Designing a helical minibinder against a Sel1 repeat-containing protein

How does a small protein grip a surface that is greasy in the middle and charged around the edges? That is the problem posed by this Sel1 repeat-containing protein from Brucellaceae. Its site offers Leu25, Ala28, Ile29 and Met58 as an oily patch, with Arg31, Lys54, Arg57 and Glu70 close by. A binder must cover the oil without stranding a charge, and put the right charge beside each charged neighbor.

The target sequence is: MVQSQSLLQRDKPATQDRILLELGLKYAIGRDCEIDVVEAHKWLNIAAIRGNQKAARMRNQVAATMSKSELAAALRGARDWMNAH

The binder is a 78-residue minibinder whose third helix supplies most of the interface. In the starting model, its Val60 and Ile63 cover target Met58, Arg52 hydrogen-bonds to the backbone of target Thr65, Gln57 does the same at target Ile29, and Asp67 pairs with target Lys54. On helix 1, Ile13 rests on target Ile29 and Arg31, and Asp14 forms a salt bridge with Arg31.

The starting design is: MVEELTKLAKEVIDKAAKEPPSEEAIQEFKDKLAKHKKAKKKLESDDSEEARKVIAQLAVAMILLKDIIADFKKELAQ

A model of the two together, with the target as the first chain:
């Protein structure tokens, strides 16, 4: 019984982390939307900061294609989201 | 041309959601990975914003493909 109930308390951030990764993938791949590298970087970066190493690798690939202004916008978006949540 | 290449990455997500683990599925995902690598290499000479977006898309899809292949191998070993 310890497995799922103890992990649920520790898994709450992991469940949110899965949603964050999925948002980043949605915008990076353009699933049901146009590709948006600013939104993709924002969500992948938040997931990466929270410990998702796969998200960090994806974020870096997206960042390599971005302008300085796009990257600045993504970093501001991530900071603003993390400050409000 | 760019429109056709964006389909490669979108197909990955759809196929992964529907495909059960099997050696055949692993080989199909490996073939998709090779196609993504070729497509990305072709676009690297294109300086347009559209090409840069698709390069990012293909690169992210390649990471996802490698993860799917690893997960399927792990499931089959069980």
């Amino acid at each position: 019984m310890v497995q799922s109930q103890s992990l649920l308390q520790r898994d709450k951030p992991a469940t949110q982390d899965r949603i964050l990764l999925e948002l980043g993938l949605k915008y990076a791949i353009g699933r049901d939307c146009e590709i948006d590298v600013v939104e993709a970087h924002k969500w992948l970066n938040i997931a990466a900061i929270r410990g998702n190493q796969k998200a960090a690798r994806m974020r870096n690939q997206v960042a390599a294609t971005m302008s300085k202004s796009e990257l600045a916008a993504a970093l501001r978006g991530a900071r603003d989201w993390m400050n409000a949540h | 041309m760019v429109e056709e290449l964006t389909k490669l990455a979108k197909e990955v997500i759809d196929k992964a959601a529907k495909e059960p683990p099997s050696e055949e599925a692993i080989q199909e995902f490996k073939d998709k990975l090779a196609k993504h690598k070729k497509a990305k290499k072709k676009l690297e000479s294109d300086d347009s914003e559209e090409a840069r977006k698709v390069i990012a898309q293909l690169a992210v899809a390649m990471i996802l493909l490698k993860d799917i292949i690893a997960d399927f191998k792990k499931e089959l070993a069980q």

Structures and outcomes alike are computed here, not measured. Each mutant is compared with the working design, which changes only when a mutant scores above it.

1. What do K10N on helix 1 and R52Y/L64M on helix 3 do together? Prediction: the mutant scores far below the working design, which stays unchanged. Arg52 had bonded to the backbone of target Thr65 and lain against that residue, while Lys10 and Leu64 made only slight contacts. With the replacements, the model finds no dependable way to dock. One possible reason is that tyrosine lacks arginine's positive charge.

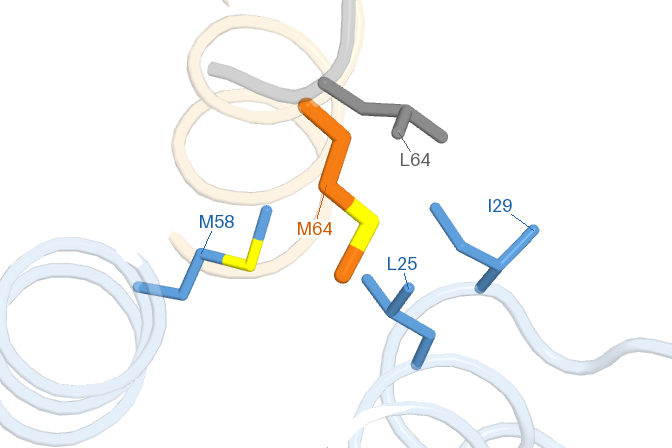
L64M near target Leu25, Ile29 and Met58, laid onto the earlier design's pose, with the old side chain gray, the new one orange and the target blue. Each close-up shows one of several predicted models, with close polar atoms joined by dashes; the description keeps to bonds found in a majority of the models.

2. Can the interface take larger side chains through I13R on helix 1 and A59M/A61L on helix 3? Prediction: this trio is strongly disfavored by the calculation, and none of it is kept. Ile13 had covered target Ile29 and Arg31, Ala59 had touched Gln61, and Ala61 had grazed Ile29. No trustworthy arrangement replaces those contacts. I13R may hurt by bringing a positive charge near target Arg31, though the other two replacements could share the blame.

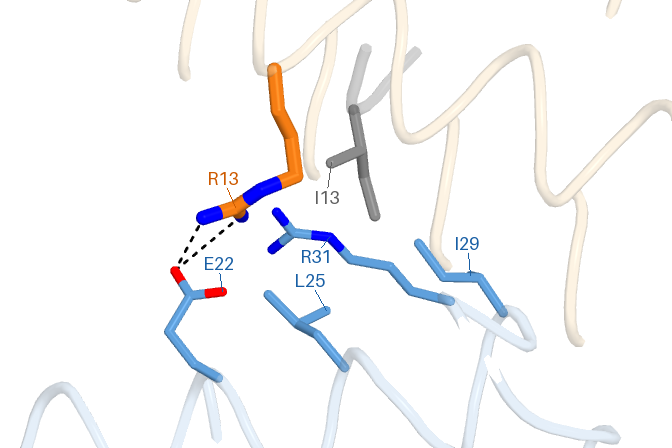
I13R, with target Glu22, Leu25, Ile29 and Arg31.

3. How does helix 3 respond to V60K/D67W? Prediction: the pair is expected to bind much more weakly, so Val60 and Asp67 remain. Val60 had sat on target Ala28 and Met58, and Asp67 had formed a salt bridge with target Lys54. The mutant's pose is too uncertain to read new contacts from. A likely problem is charge: lysine brings one to an oily patch, while tryptophan removes the one that paired with Lys54.

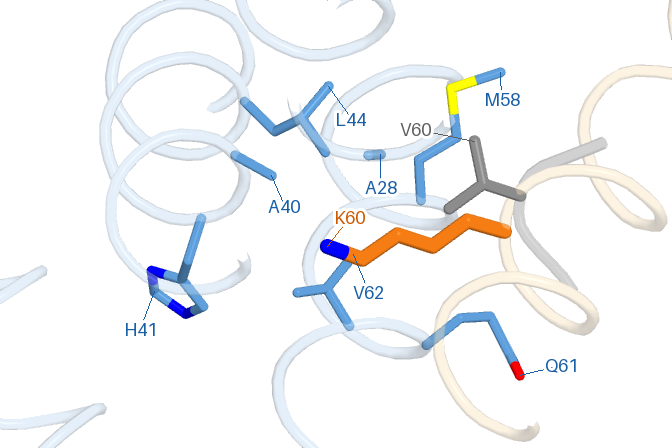
V60K near target Ala28, Met58, Gln61 and Val62, laid onto the earlier design's pose.

4. What follows from I13V on helix 1, E24D on helix 2 and L64Q on helix 3? Prediction: the mutant is predicted to bind more weakly, by a clear margin, and the working design holds. Val13 now only grazes target Leu25, Ile29 and Arg31. Gln64 gains a hydrogen bond to target Lys54, but the binder shifts and Lys53 loses its packing on target Ile35. Position 24 has no steady contact either way. Perhaps polar glutamine suits the greasy surroundings less well than leucine.

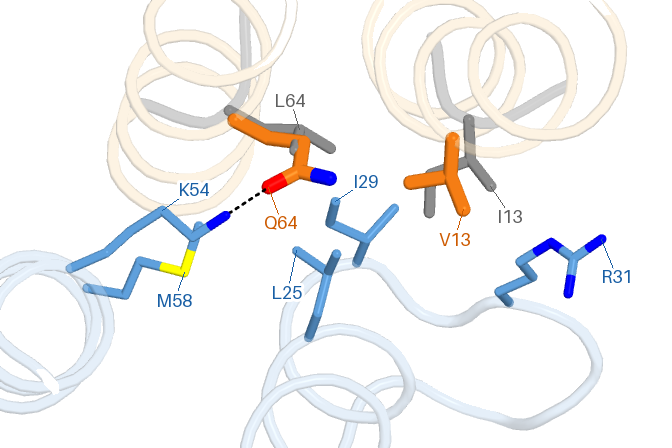
I13V/L64Q, with target Leu25, Ile29, Arg31, Lys54 and Met58.

5. What if I13V comes instead with T6S, also on helix 1, and A59G on helix 3? Prediction: this mutant scores above the working design, and all three replacements are carried forward. Val13 keeps the packing on target Ile29 and Arg31 that isoleucine had. Ser6 still brushes Ile35, and Gly59 touches Gln61 more lightly than alanine did. Elsewhere, Leu64 now packs on target Leu25 and Met58, while Ala9 loses Ile29. The smaller side chains may let the helices settle closer, but the trio cannot be separated.

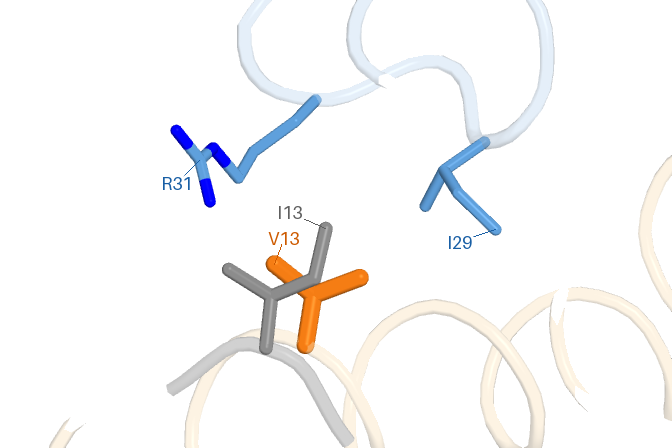
I13V beside target Ile29 and Arg31.

6. Does the site accept A9L on helix 1 with R52H/K53M on helix 3? Prediction: the combination is predicted to be strongly deleterious, and the working design is retained. Before the change, Arg52 held the backbone of target Thr65 and formed a salt bridge with Glu70, Lys53 lay along Ile35, and Ala9 made a glancing contact with Ile29. Afterward, the docking is unresolved. Histidine usually carries less positive charge than arginine, which could weaken the pairing with Glu70.

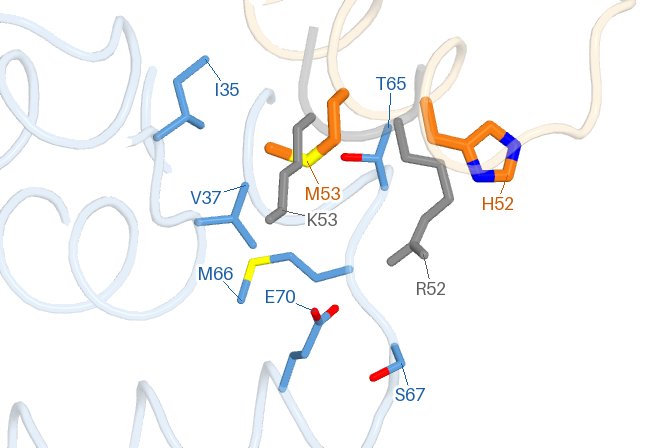
R52H/K53M, with target Ile35, Val37, Thr65, Met66, Ser67 and Glu70.

7. How about reshaping several contacts at once with V13Y on helix 1 and G59T/I63F/L64V on helix 3? Prediction: the mutant falls far below the working design, and nothing is adopted. Val13 had covered target Ile29 and Arg31, Ile63 had reached Lys54, Arg57 and Met58, and Leu64 had met Leu25 and Met58. The calculation gives no reliable replacement for that arrangement. The two aromatic rings may simply be too bulky, but four changes together leave the cause open.

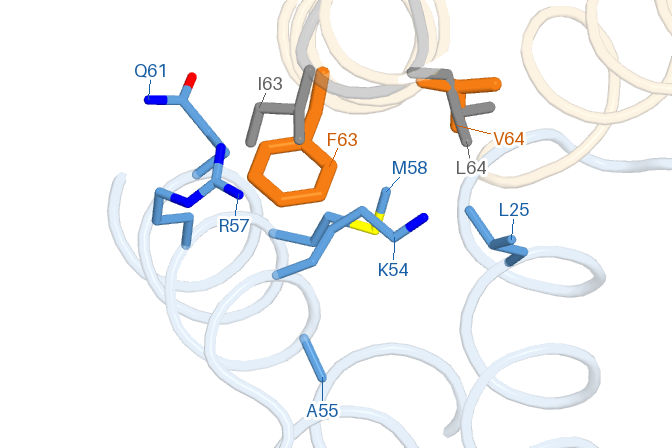
I63F/L64V near target Leu25, Lys54, Arg57 and Met58, laid onto the earlier design's pose.

8. What is the effect of A61V/L64F/D67N, all on helix 3? Prediction: the effect is expected to be a large loss of binding, and the three original residues stay. Leu64 had packed on target Leu25 and Met58, Asp67 had paired with Lys54, and Ala61 had barely met Ile29. The new model offers no clear pose. Asparagine has nearly the shape of aspartate but not its negative charge, a plausible handicap opposite Lys54.

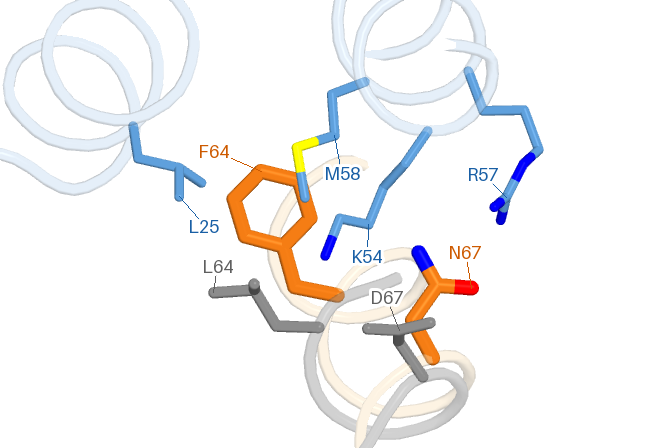
L64F/D67N near target Leu25, Lys54, Arg57 and Met58, laid onto the earlier design's pose.

9. Can V13N on helix 1 and D67T on helix 3 serve in place of the current pair? Prediction: the calculation heavily disfavors them, so Val13 and Asp67 are kept. The binder moves to a different pose, where neither new residue has a lasting contact with the target. Gone are the packing of Val13 on target Ile29 and Arg31 and the salt bridge from Asp67 to Lys54. Threonine, being uncharged, cannot restore that salt bridge.

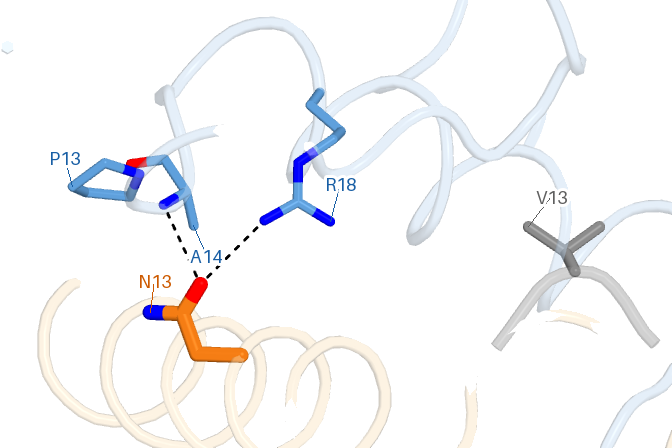
V13N near target Pro13, Ala14 and Arg18, with the old binder laid onto the new pose.

10. What happens along helix 3 with R52A/K53R/I55E/V60G? Prediction: this mutant is predicted to bind far more weakly, and the working design does not change. Arg52 had engaged target Thr65 and Glu70, Lys53 had packed on Ile35, Ile55 on Thr65, and Val60 on Ala28 and Met58. No convincing bound model emerges. Alanine and glycine are probably too small to replace what arginine and valine contribute, although the other two changes may matter as well.

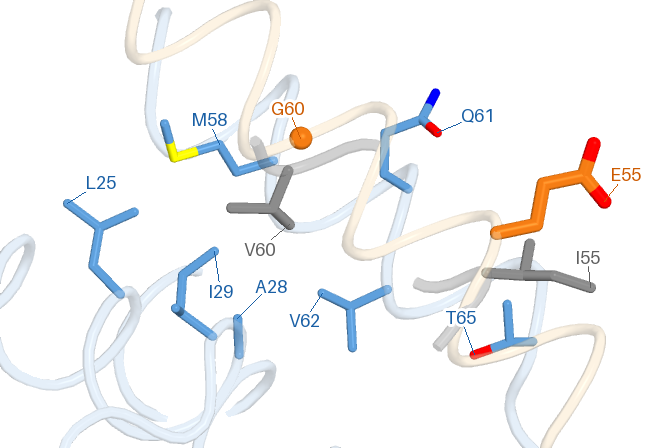
V60G/I55E near target Ala28, Met58, Gln61, Val62 and Thr65, laid onto the earlier design's pose.

11. Where do V13Y on helix 1 and E49T/Q57M/I63K on helix 3 lead? Prediction: they lead to a much lower score, and all four are dropped. The binder docks differently, with Tyr13 on target Thr15 and Ile19. Met57 packs on Ile35 and Val37, but the hydrogen bond from Gln57 to the backbone of Ile29 is gone. Lys63 merely grazes Gln61, and Thr49 finds no steady partner. Part of the loss may be that methionine's side chain cannot make glutamine's hydrogen bond.

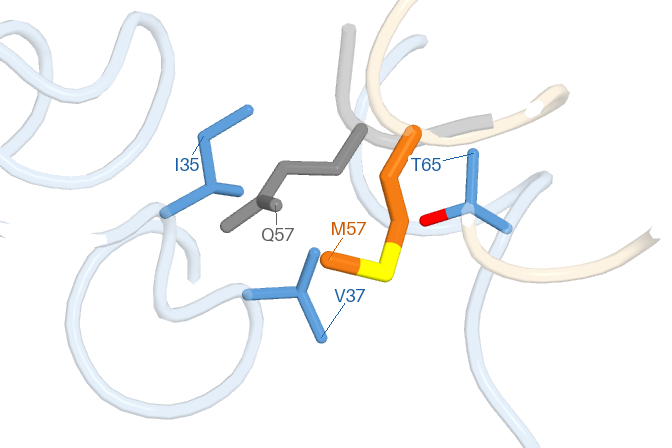
Q57M near target Ile35, Val37 and Thr65, with the old binder laid onto the new pose.

12. What do I55V/K66E change on helix 3? Prediction: the pair is predicted to be beneficial, by a clear margin, and both replacements join the working design. Val55 still packs on target Thr65, as isoleucine did. Lys66 had no steady contact, whereas Glu66 forms a salt bridge with target Arg57. The likeliest reason is that opposite charges now meet there, though the two changes were not tried apart.

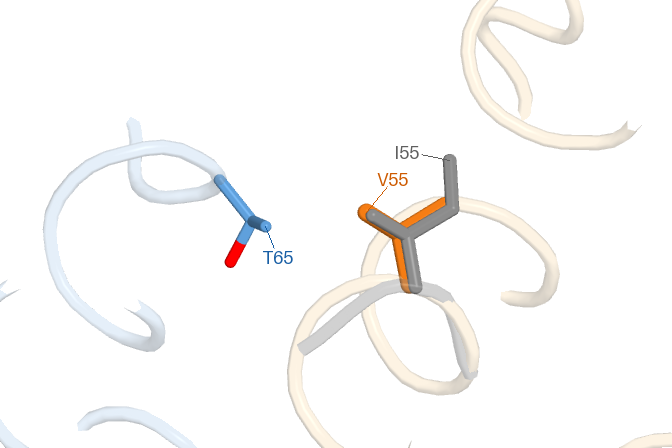
I55V beside target Thr65.

13. Can V13F on helix 1 and I63M/L64V/E66L on helix 3 extend the greasy contact? Prediction: the mutant scores far below the working design, which goes forward intact. Phe13 does spread over target Leu8, Leu25, Ile29 and Arg31, and Met63 keeps Arg57 and Met58. Val64, however, trades Leu25 and Met58 for Leu8, and Leu66 has no steady contact. Lys10 gains packing on Gly30, and Glu75 a salt bridge with Arg10. The lost charge pairing between Glu66 and Arg57 may outweigh the added contact.

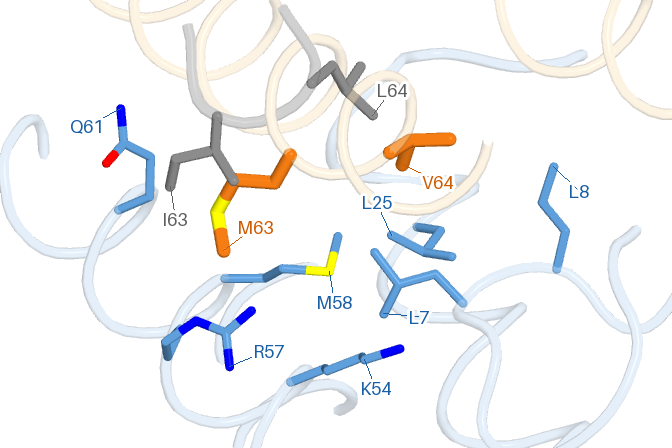
I63M/L64V, with target Leu7, Leu8, Leu25, Lys54, Arg57, Met58 and Gln61.

14. How does helix 3 fare with R52L/G59Y? Prediction: it fares much worse in the calculation, and Arg52 and Gly59 remain. Leu52 hardly meets target Thr65, and the salt bridge with Glu70 disappears. Tyr59 packs on Gln61 and Phe72 on Arg10, but Lys53 leaves Ile35 and Val55 leaves Thr65. Glu49 also moves away from the like-charged Glu70. Leucine's inability to pair with Glu70 is a reasonable partial explanation.

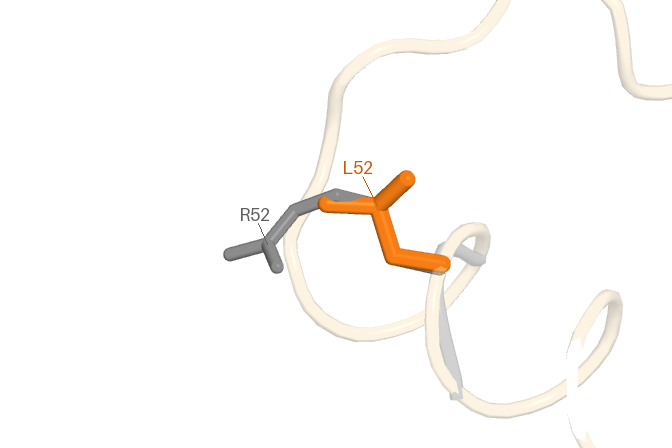
R52L, with the old binder laid onto the new pose and no target residue close enough to be drawn.

15. What comes of L5I/D14E on helix 1, E19I in the loop and L33I on helix 2? Prediction: this mutant is favored by the calculation, clearly though not dramatically, and all four replacements are carried forward. None of the new residues has a steady target contact, and Glu14 even lacks the salt bridge that Asp14 made with target Arg31. Val13 loses its packing on Ile29 and Arg31, while Ala56 gains Val62 and Leu64 gains Ile29. These mixed contacts do not explain the improvement.

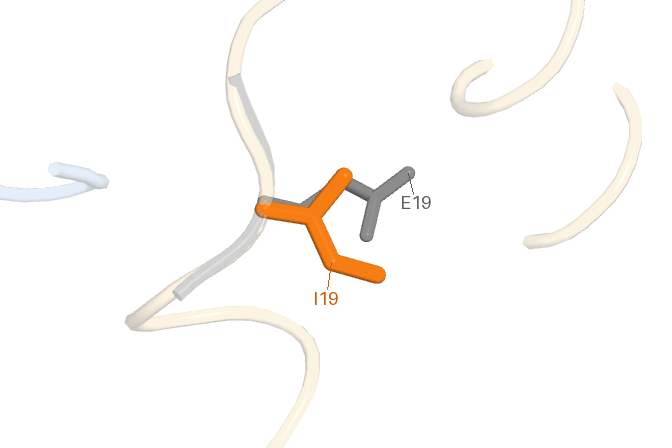
E19I, with the old binder laid onto the new pose and no target residue close enough to be drawn.

16. Does R52W/G59D/A61I/L64Y give helix 3 a better surface? Prediction: it is predicted to be severely deleterious, and the working design stands. The pose shifts. Asp59 packs on target Gln61, Ile61 on Ile29, and Tyr64 on Leu21, Leu25 and Met58. Val13 regains Ile29, Ile63 reaches Lys54, and Asp71 pairs with Arg18. Yet Trp52 scarcely meets Thr65, and Lys53 and Val55 lose Ile35 and Thr65. Tryptophan's lack of a positive charge to offer Glu70 may contribute.

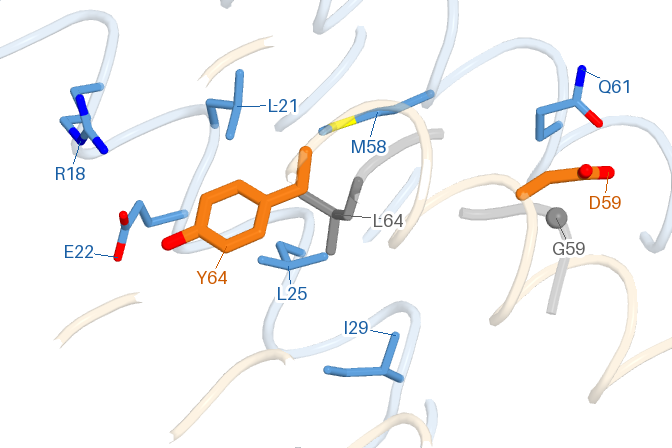
L64Y/G59D, with target Arg18, Leu21, Glu22, Leu25, Ile29, Met58 and Gln61.

17. What do S6R on helix 1 and P21G in the loop do? Prediction: the mutant is expected to bind far more weakly, and both are set aside. Arg6 makes only light contact with target Gly30 and Ile35, where Ser6 had touched Ile35 alone. Position 21 meets nothing steadily before or after. Lys10 and Leu64 both lose their packing on Ile29. Those modest losses do not fully account for so large a drop.

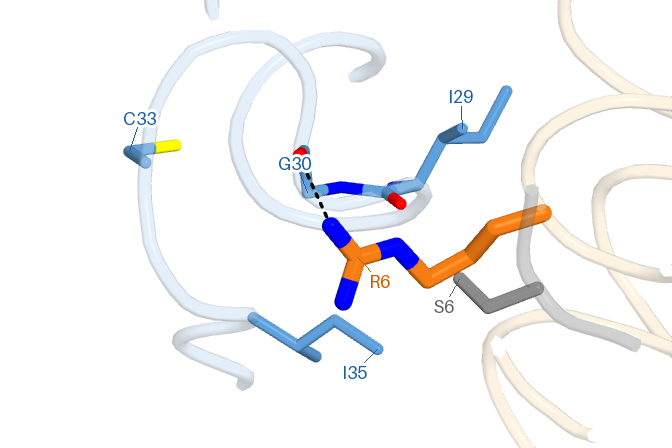
S6R near target Ile29, Gly30, Cys33 and Ile35, with the old binder laid onto the new pose.

18. How do I19K in the loop and V60M on helix 3 perform? Prediction: they score far below the working design, so Ile19 and Val60 are kept. Val60 had packed on target Ala28, Ile29 and Met58, while Ile19 had no steady contact. The mutant yields no pose worth trusting. Longer methionine may fit poorly where valine sat, but the lysine replacement cannot be ruled out as a cause.

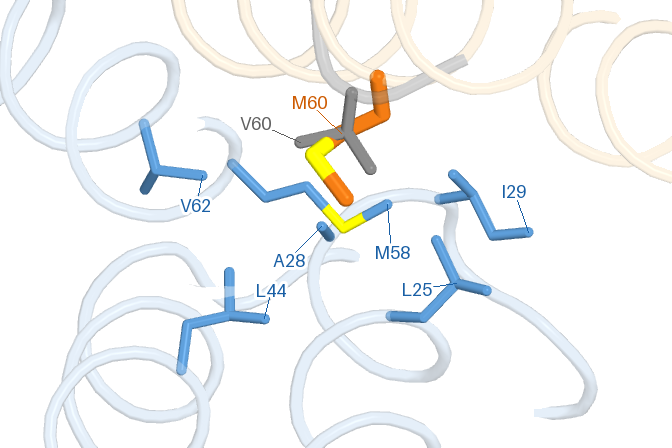
V60M, with target Leu25, Ala28, Ile29, Leu44, Met58 and Val62.

The best design overall is therefore the one reached with L5I/D14E/E19I/L33I, which also carries T6S/I13V/A59G and I55V/K66E. It is predicted to bind far more tightly than the starting design.

The final design is: MVEEISKLAKEVVEKAAKIPPSEEAIQEFKDKIAKHKKAKKKLESDDSEEARKVVAQLGVAMILLEDIIADFKKELAQ

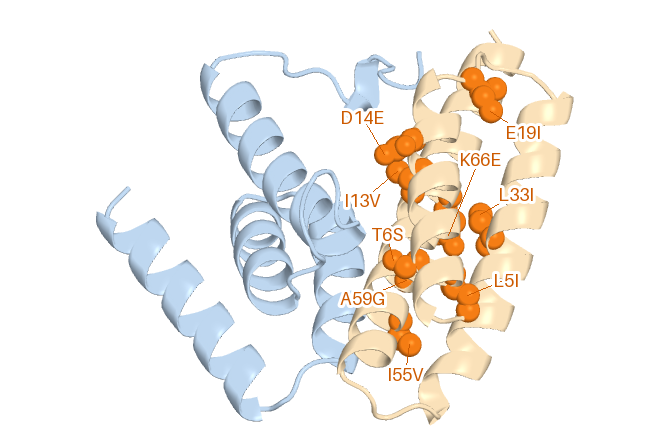
The whole final complex, with the target pale blue, the binder pale orange and the side chains that differ from the start shown as orange spheres.

What does this target want from a binder? The predictions favor a third helix that is greasy in the middle and carefully charged along its length. Every mutant combined at least two replacements, so these lessons describe patterns, not proven causes.

At the center, keep Val60, Ile63 and Leu64 over target Leu25, Ile29 and Met58. Lysine, glycine and methionine at position 60 all appeared in much weaker predictions, as did phenylalanine, lysine and methionine at 63. No substitute for Leu64 appeared in an improved mutant. More oily contact is not enough by itself, as V13F/I63M/L64V/E66L shows.

For charge, the calculation favors Arg52 near Glu70 and the Thr65 backbone, Asp67 beside Lys54, and Glu66 beside Arg57. Tyrosine, histidine, alanine, leucine and tryptophan at position 52 all came with large predicted losses, and so did tryptophan, asparagine and threonine at 67. Gln57 is worth keeping for its hydrogen bond to the Ile29 backbone, though its only replacement came in a crowded mutant.

Keep side chains small at positions 59 and 61, where every larger choice came with a large predicted loss. Valine is acceptable at 13 and 55, but arginine, asparagine and large aromatics at 13 are best avoided. One loose end is binder Glu49, which still sits near like-charged target Glu70; E49T was tried only among other changes, so its own effect remains unknown. The gain from L5I/D14E/E19I/L33I is a reminder that residues away from the interface can matter for reasons the contacts do not reveal.